# Reading a nanobody interface with Imm1

The target is immunity protein Imm1 from Streptomycetaceae, possibly a single domain of it: MGYWGYFAVAESASPLGGLACTRAIPGLTLNRRLSGDWQVWEHPAEPDIEADDLALALAEETGKPALVGFVMDSDCVVIEAADSTNGAWTACLSPKAMAGYLAEDGQQLEDWMLAPEQAAEHAVNWARLTGRQVAMAPLVEVFQKEADPFAEDLFFTLLGSLSLV

The starting binder is a nanobody: EVQLVESGGGVVQPGGSLRLSCAASGFSVRTAILYWYRQAAGIERELIASINAVGVTSYVDSVKGRFTISRDNSENTMYLQMNSLRAEDTGLYYCTASRGDLFNRPDLVVEYWGQGTLVTVSS

This is the structural model for those sequences.
Amino acid sequence: MGYWGYFAVAESASPLGGLACTRAIPGLTLNRRLSGDWQVWEHPAEPDIEADDLALALAEETGKPALVGFVMDSDCVVIEAADSTNGAWTACLSPKAMAGYLAEDGQQLEDWMLAPEQAAEHAVNWARLTGRQVAMAPLVEVFQKEADPFAEDLFFTLLGSLSLV
Amino acid sequence: EVQLVESGGGVVQPGGSLRLSCAASGFSVRTAILYWYRQAAGIERELIASINAVGVTSYVDSVKGRFTISRDNSENTMYLQMNSLRAEDTGLYYCTASRGDLFNRPDLVVEYWGQGTLVTVSS
Repeated sequence: MGYWGYFAVAESASPLGGLACTRAIPGLTLNRRLSGDWQVWEHPAEPDIEADDLALALAEETGKPALVGFVMDSDCVVIEAADSTNGAWTACLSPKAMAGYLAEDGQQLEDWMLAPEQAAEHAVNWARLTGRQVAMAPLVEVFQKEADPFAEDLFFTLLGSLSLV
Repeated sequence: EVQLVESGGGVVQPGGSLRLSCAASGFSVRTAILYWYRQAAGIERELIASINAVGVTSYVDSVKGRFTISRDNSENTMYLQMNSLRAEDTGLYYCTASRGDLFNRPDLVVEYWGQGTLVTVSS
């Protein structure tokens, strides 16, 4: 059984776990600090916890871009990213694996999540709002890749392509 | 509690316009797939328009170019703009939503239905 859980990534002078939108979430713990006030927090949880719109809530509370990745059995990641100006967008990592999960319920990936090229365009704009200029091509590649072996590693590759790591 | 509430129906002359609203509560329209159905008397409900979670729209041929589905995330509301209305557009219009639980049960999609709003196109 692989990893189930999420990572919350945001910039705040205060610990992310103590914000209004997060302090009621038991088990949310610091994973690592990044440059400046950027932080990665994690919650290792089965799929019955509520992370819906957490990136949007973080962006609204901090006034700065935020990103959440929900890892499914180390196979794939649901990405929600947000900022306080443009709202939120949804994409995934390991799109073939994600499509397999959705197909079990008769669902098609393109109905729920941005395609890799669209996700990369949103990611470039997201990074710019953090003060970072990033290349389109590595982002397209990250959104097209399948995890080998772990989707959580691919999530941190995405953070590297966003110049956060 | 999830609710979908339609409004904006009424009586209109052929060639006229109406804008239907579907106000959602208990979930976010941003991450749902949203639909409009209509039902004329004695006929099964017909899917006429949809907008998926990433904003891609689809229409049945009989309404293409005349009807526009849209979503306003800040109002948590879906709309159907109906232009160039015809007598055959008369019916009860329902909004529906398919909600995925992507951050909890991504293999589970739940459908919700409104109670409908009546559109009558007559002289």

Numbering is sequential along each chain and follows no antibody scheme. Every structure and binding outcome here is computed, not measured.

The target site combines acidic and hydrophobic surfaces. Among the binder's three loops, CDR1 reaches target Asp53 and Glu80, CDR2 lies along target Asp111 to Leu114, and CDR3 stretches from target Phe70 and Val78 to Asp105.

## 1. Ser28Arg + Arg30Gln + Ala32Phe

With these CDR1 substitutions in place, the binder is predicted to fall far short of the start, which remains the running best. Binder Arg30 had formed salt bridges with target Asp53 and Glu80, which neutral glutamine cannot do. That may matter, but the candidate cannot be placed reliably, and no substitution is isolated.

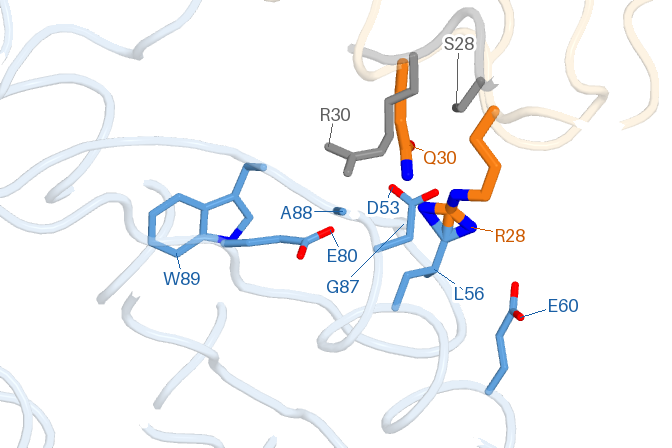
Arg30Gln + Ser28Arg near target Asp53 and Glu80, with old side chains gray, new ones orange and target residues blue. Each close-up shows one of several predicted models, with close polar atoms joined by dashes; the text follows the consensus of the predictions, so the two can differ.

## 2. Ser98Leu

The computed verdict on Ser98Leu is beneficial, making it the running best. In CDR3, serine only grazes target Trp112, whereas leucine rests against it. The larger, nonpolar side chain probably buries more of this helix residue's ring. Binder Ser28 also gains a hydrogen bond to target Asp53.

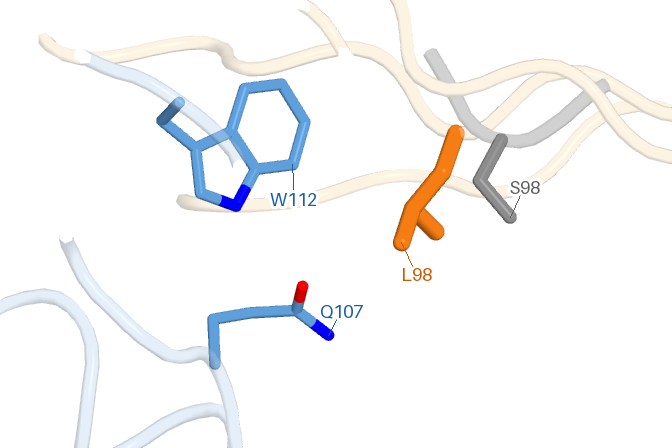
Ser98Leu beside target Gln107 and Trp112.

## 3. Arg30Thr

When introduced into this binder, Arg30Thr impairs predicted binding and is dropped. Threonine still touches target Ala88 but loses the salt bridges to target Asp53 and Glu80, suggesting that this acidic pair favors a long, positive side chain.

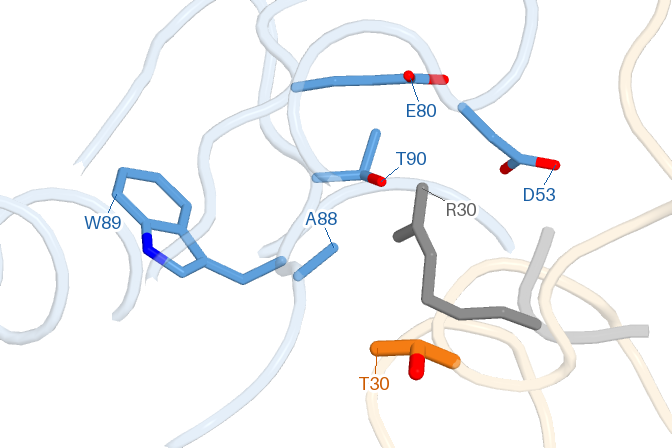
Arg30Thr near target Asp53, Glu80 and Ala88.

## 4. Ala53Arg + Ser58Tyr + Leu98Ser + Val109Ala

If these substitutions are introduced, the expected result is severe impairment, so the running best stands. No dependable binding arrangement emerges. Leu98Ser undoes the earlier gain, and arginine may crowd the spot where binder Ala53 meets the backbone of target Asp111, but their effects cannot be separated.

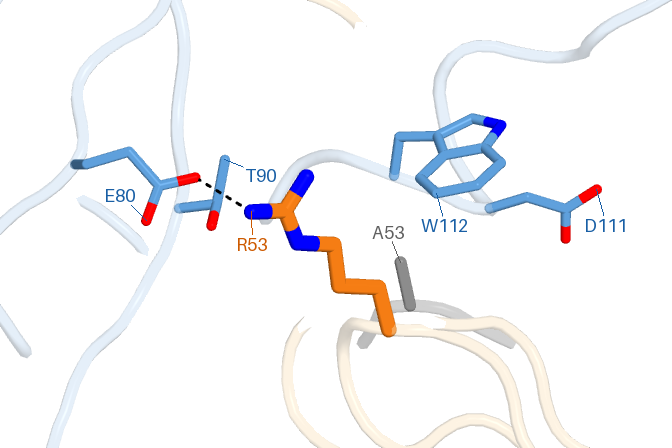
Ala53Arg near target Asp111 and Trp112.

## 5. Thr31Phe + Ala53Lys + Arg99Asn + Leu102Tyr

Set against the running best, this candidate is far inferior in modelled binding and is discarded. Asparagine cannot reproduce binder Arg99's salt bridges to target Glu50 and Asp52, and the other substitutions all add bulk. The candidate's placement is uncertain, so these are only possible causes.

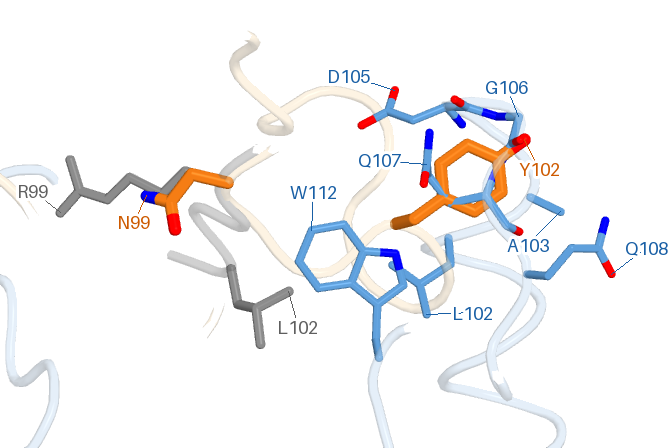
Leu102Tyr + Arg99Asn laid onto the earlier design's pose, with target Leu102, Asp105 and Trp112.

## 6. Ser28Phe + Thr31Asn + Val109Phe

With this trio in place, the binder is predicted to outbind the running best, and replaces it. Binder Phe109 gives up a backbone hydrogen bond to target Asp105 but reaches target Leu102, plausibly extending the hydrophobic contact around Trp112. At target Asp53, binder Phe28 trades a hydrogen bond for packing, while binder Asn31 supplies a new hydrogen bond.

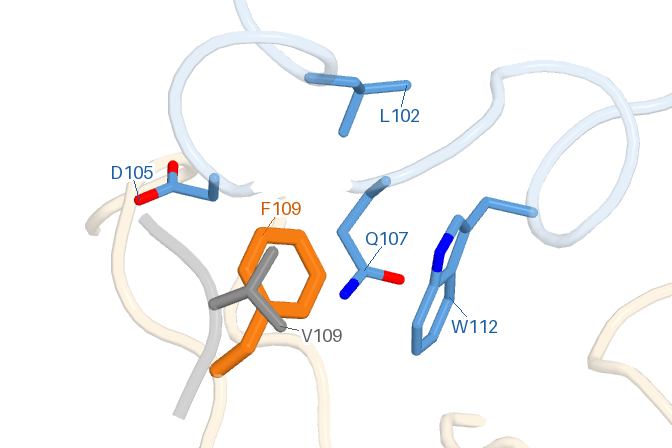
Val109Phe among target Leu102, Asp105, Gln107 and Trp112.

## 7. Phe28Asn + Arg30Lys + Ile33Trp + Asp107Arg

The predicted verdict here is strongly detrimental, and nothing is carried forward. Binder Lys30 keeps both salt bridges, Trp33 touches the same residues as isoleucine, and Arg107 adds salt bridges to target Glu104 and Asp105. These favorable-looking contacts do not explain the loss.

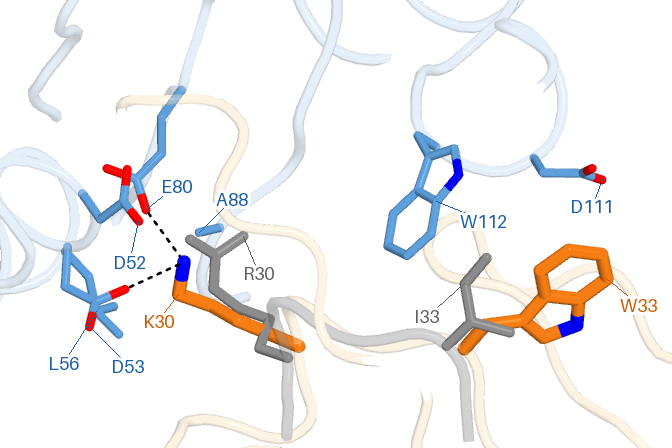
Arg30Lys + Ile33Trp near target Asp53, Glu80, Asp111 and Trp112.

## 8. Phe109Val

Introduced alone, Phe109Val greatly impairs predicted binding, so phenylalanine stays. Valine still meets target Asp105, Gln107 and Trp112 but falls short of target Leu102. Covering that leucine therefore seems to be an important part of the ring's contribution.

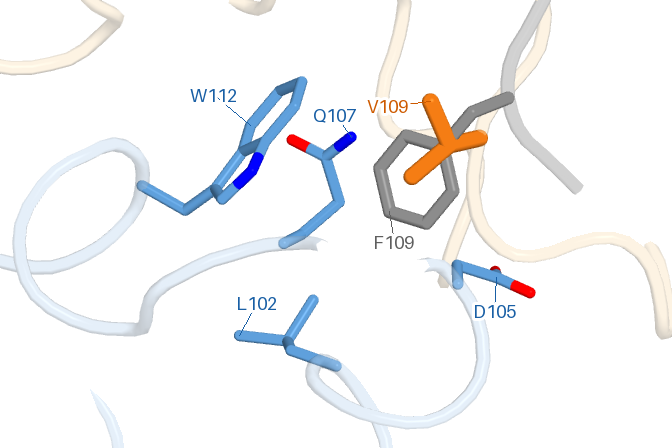
Phe109Val beside target Leu102 and Trp112.

## 9. Phe28Ser + Gly100Leu + Pro106Glu + Phe109Val

If these substitutions are made together, the predicted verdict is improvement, giving a new running best. Binder Leu100 now lies against target Leu102 and Trp112. It plausibly takes over the job of binder Phe109, which would explain why valine is acceptable now.

No single substitution can take the credit, however, and the binder also shifts on the target. Binder Ser28 hydrogen-bonds to target Asp52 and Asp53, binder Asn31 to target Thr90, and the backbone of binder Val109 to target Asp105. Binder Glu106 makes no lasting contact.

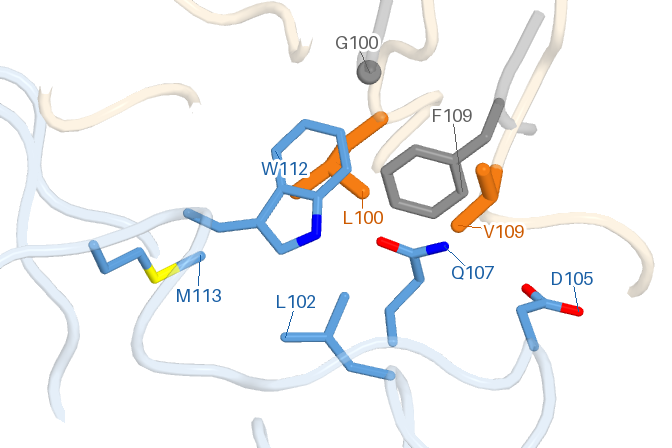
Phe109Val + Gly100Leu near target Leu102, Asp105 and Trp112.

## 10. Phe103Leu

Compared with the running best, Phe103Leu is about equal in computed binding and is not adopted. The CDR3 phenylalanine touches target Trp4, Gly5, Glu46, Pro47 and Phe70, while leucine touches just Gly5 and Ala45. The ring appears dispensable despite its wider reach.

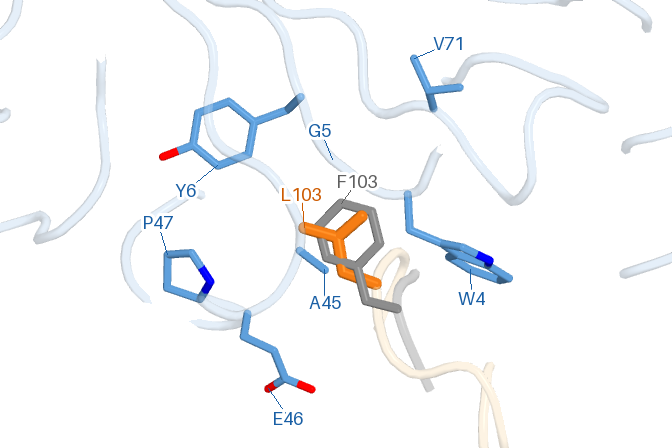
Phe103Leu near target Trp4, Gly5, Ala45 and Pro47.

## 11. Val54Phe

With Val54Phe in place, the binder is expected to underperform the running best, so valine stays. The ring spreads across target Trp112, Met113 and Leu114, but neighboring binder Ala53 loses its backbone hydrogen bond to target Asp111 and its contact with Trp112. The added bulk probably unseats this part of CDR2.

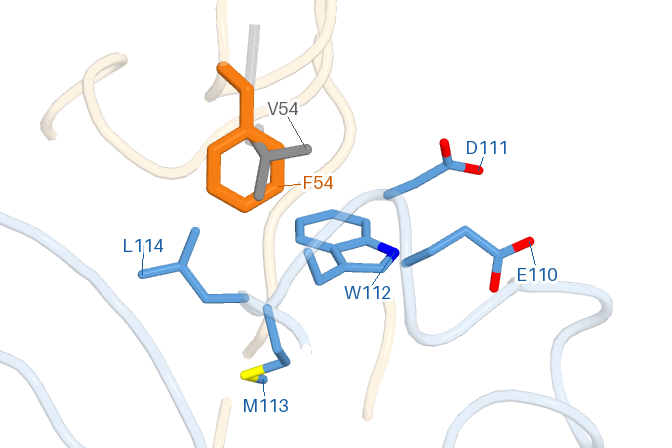
Val54Phe beside target Asp111, Trp112, Met113 and Leu114.

## 12. Asn31His + Ile33Val + Ala53Pro + Asp101Asn

The modelled verdict on this set is sharply detrimental, leaving the running best unchanged. Target Asp111 loses its hydrogen bonds with binder positions 52 and 53 and its packing with position 33. Proline lacks an amide hydrogen and restricts the backbone, so it may contribute. New hydrogen bonds from binder His31 to target Asp52, Asp53 and Glu80 apparently do not compensate.

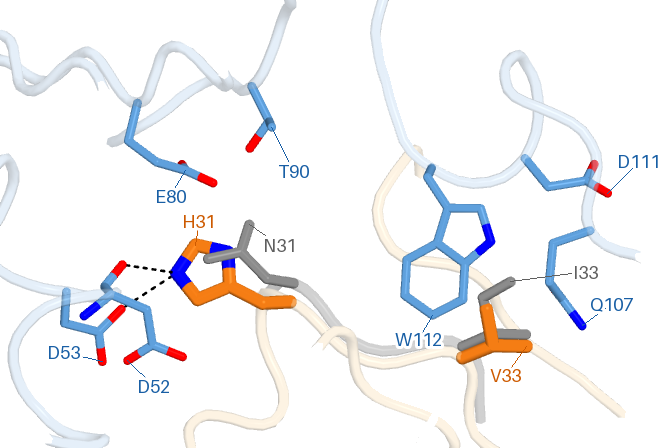
Asn31His + Ile33Val near target Asp52, Glu80, Asp111 and Trp112.

## 13. Ala53Glu + Leu100Ala + Val109His

When introduced together, these substitutions greatly weaken predicted binding and are set aside. Neither Ala100 nor His109 of the binder reaches target Leu102, echoing candidate 8. Binder Glu53 keeps its backbone hydrogen bond but brings negative charge to an acidic surface, another possible cost.

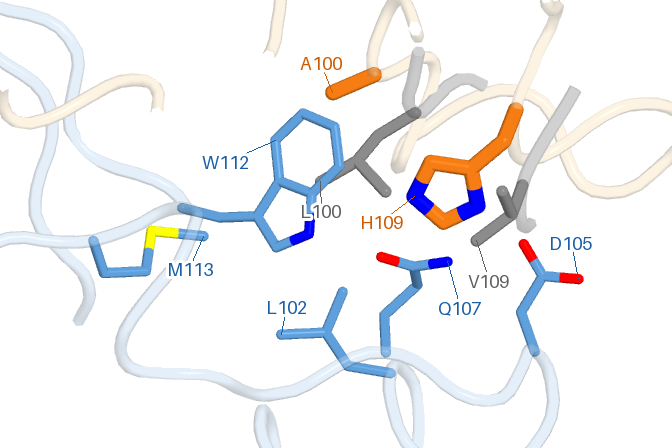
Val109His + Leu100Ala near target Leu102, Asp105 and Trp112.

## 14. Arg30Tyr + Leu102Asp + Asn104Asp + Arg105Gly

If this group is introduced, the computed result is impairment, and the running best holds. Binder Tyr30 offers a hydrogen bond to target Glu80 in place of the salt bridges. Binder Asp102 leaves target Phe70, Met72 and Val78, a hydrophobic patch likely unsuited to a charge, and binder Gly105 loses arginine's contact with target Trp4.

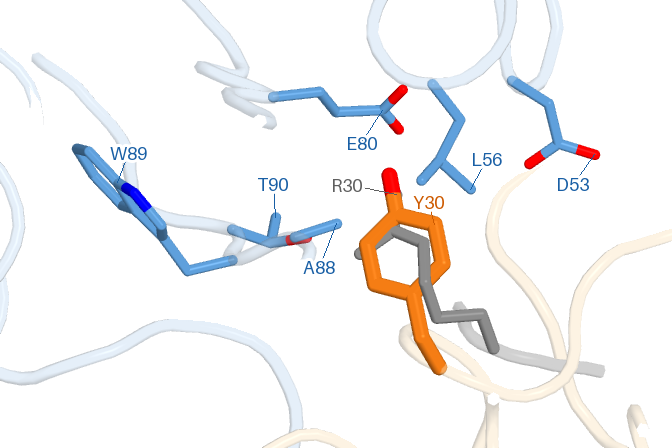
Arg30Tyr near target Asp53, Leu56, Glu80 and Trp89.

## 15. Ser28His

Set against the running best, Ser28His is nearly indistinguishable in predicted binding, and serine is kept. Histidine leans on target Asp53 without serine's hydrogen bonds, suggesting that those bonds are replaceable.

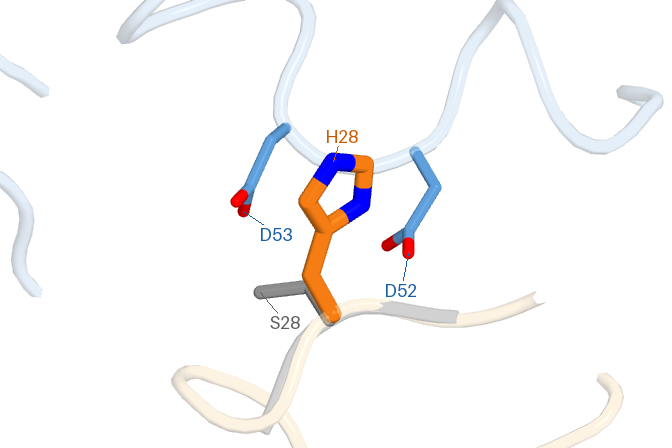
Ser28His beside target Asp52 and Asp53.

## What Imm1 wants from a binder

The overall best is candidate 9, which carries Thr31Asn + Ser98Leu + Gly100Leu + Pro106Glu and is predicted to bind far better than the start: EVQLVESGGGVVQPGGSLRLSCAASGFSVRNAILYWYRQAAGIERELIASINAVGVTSYVDSVKGRFTISRDNSENTMYLQMNSLRAEDTGLYYCTALRLDLFNREDLVVEYWGQGTLVTVSS

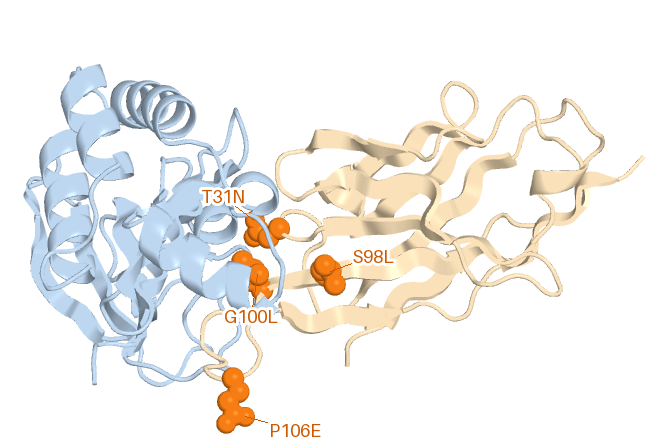
The final complex, with the target pale blue, the binder pale orange and side chains that differ from the start as orange spheres.

The predictions favor hydrophobic cover for target Trp112 and Leu102: leucine at binder position 98, joined by leucine at 100 or phenylalanine at 109. They also favor binder Arg30 against target Asp53 and Glu80 and, less certainly, a nonpolar binder residue 102 against target Met72 and Val78.

In CDR2, they favor compact Ala53 and Val54, which preserve the backbone hydrogen bond to target Asp111, although Ala53 is never changed alone. Binder positions 28 and 103 tolerate histidine and leucine respectively. The changes to avoid, by these predictions, are removing the charge at binder position 30, crowding CDR2 and pulling hydrophobic side chains back from target Leu102.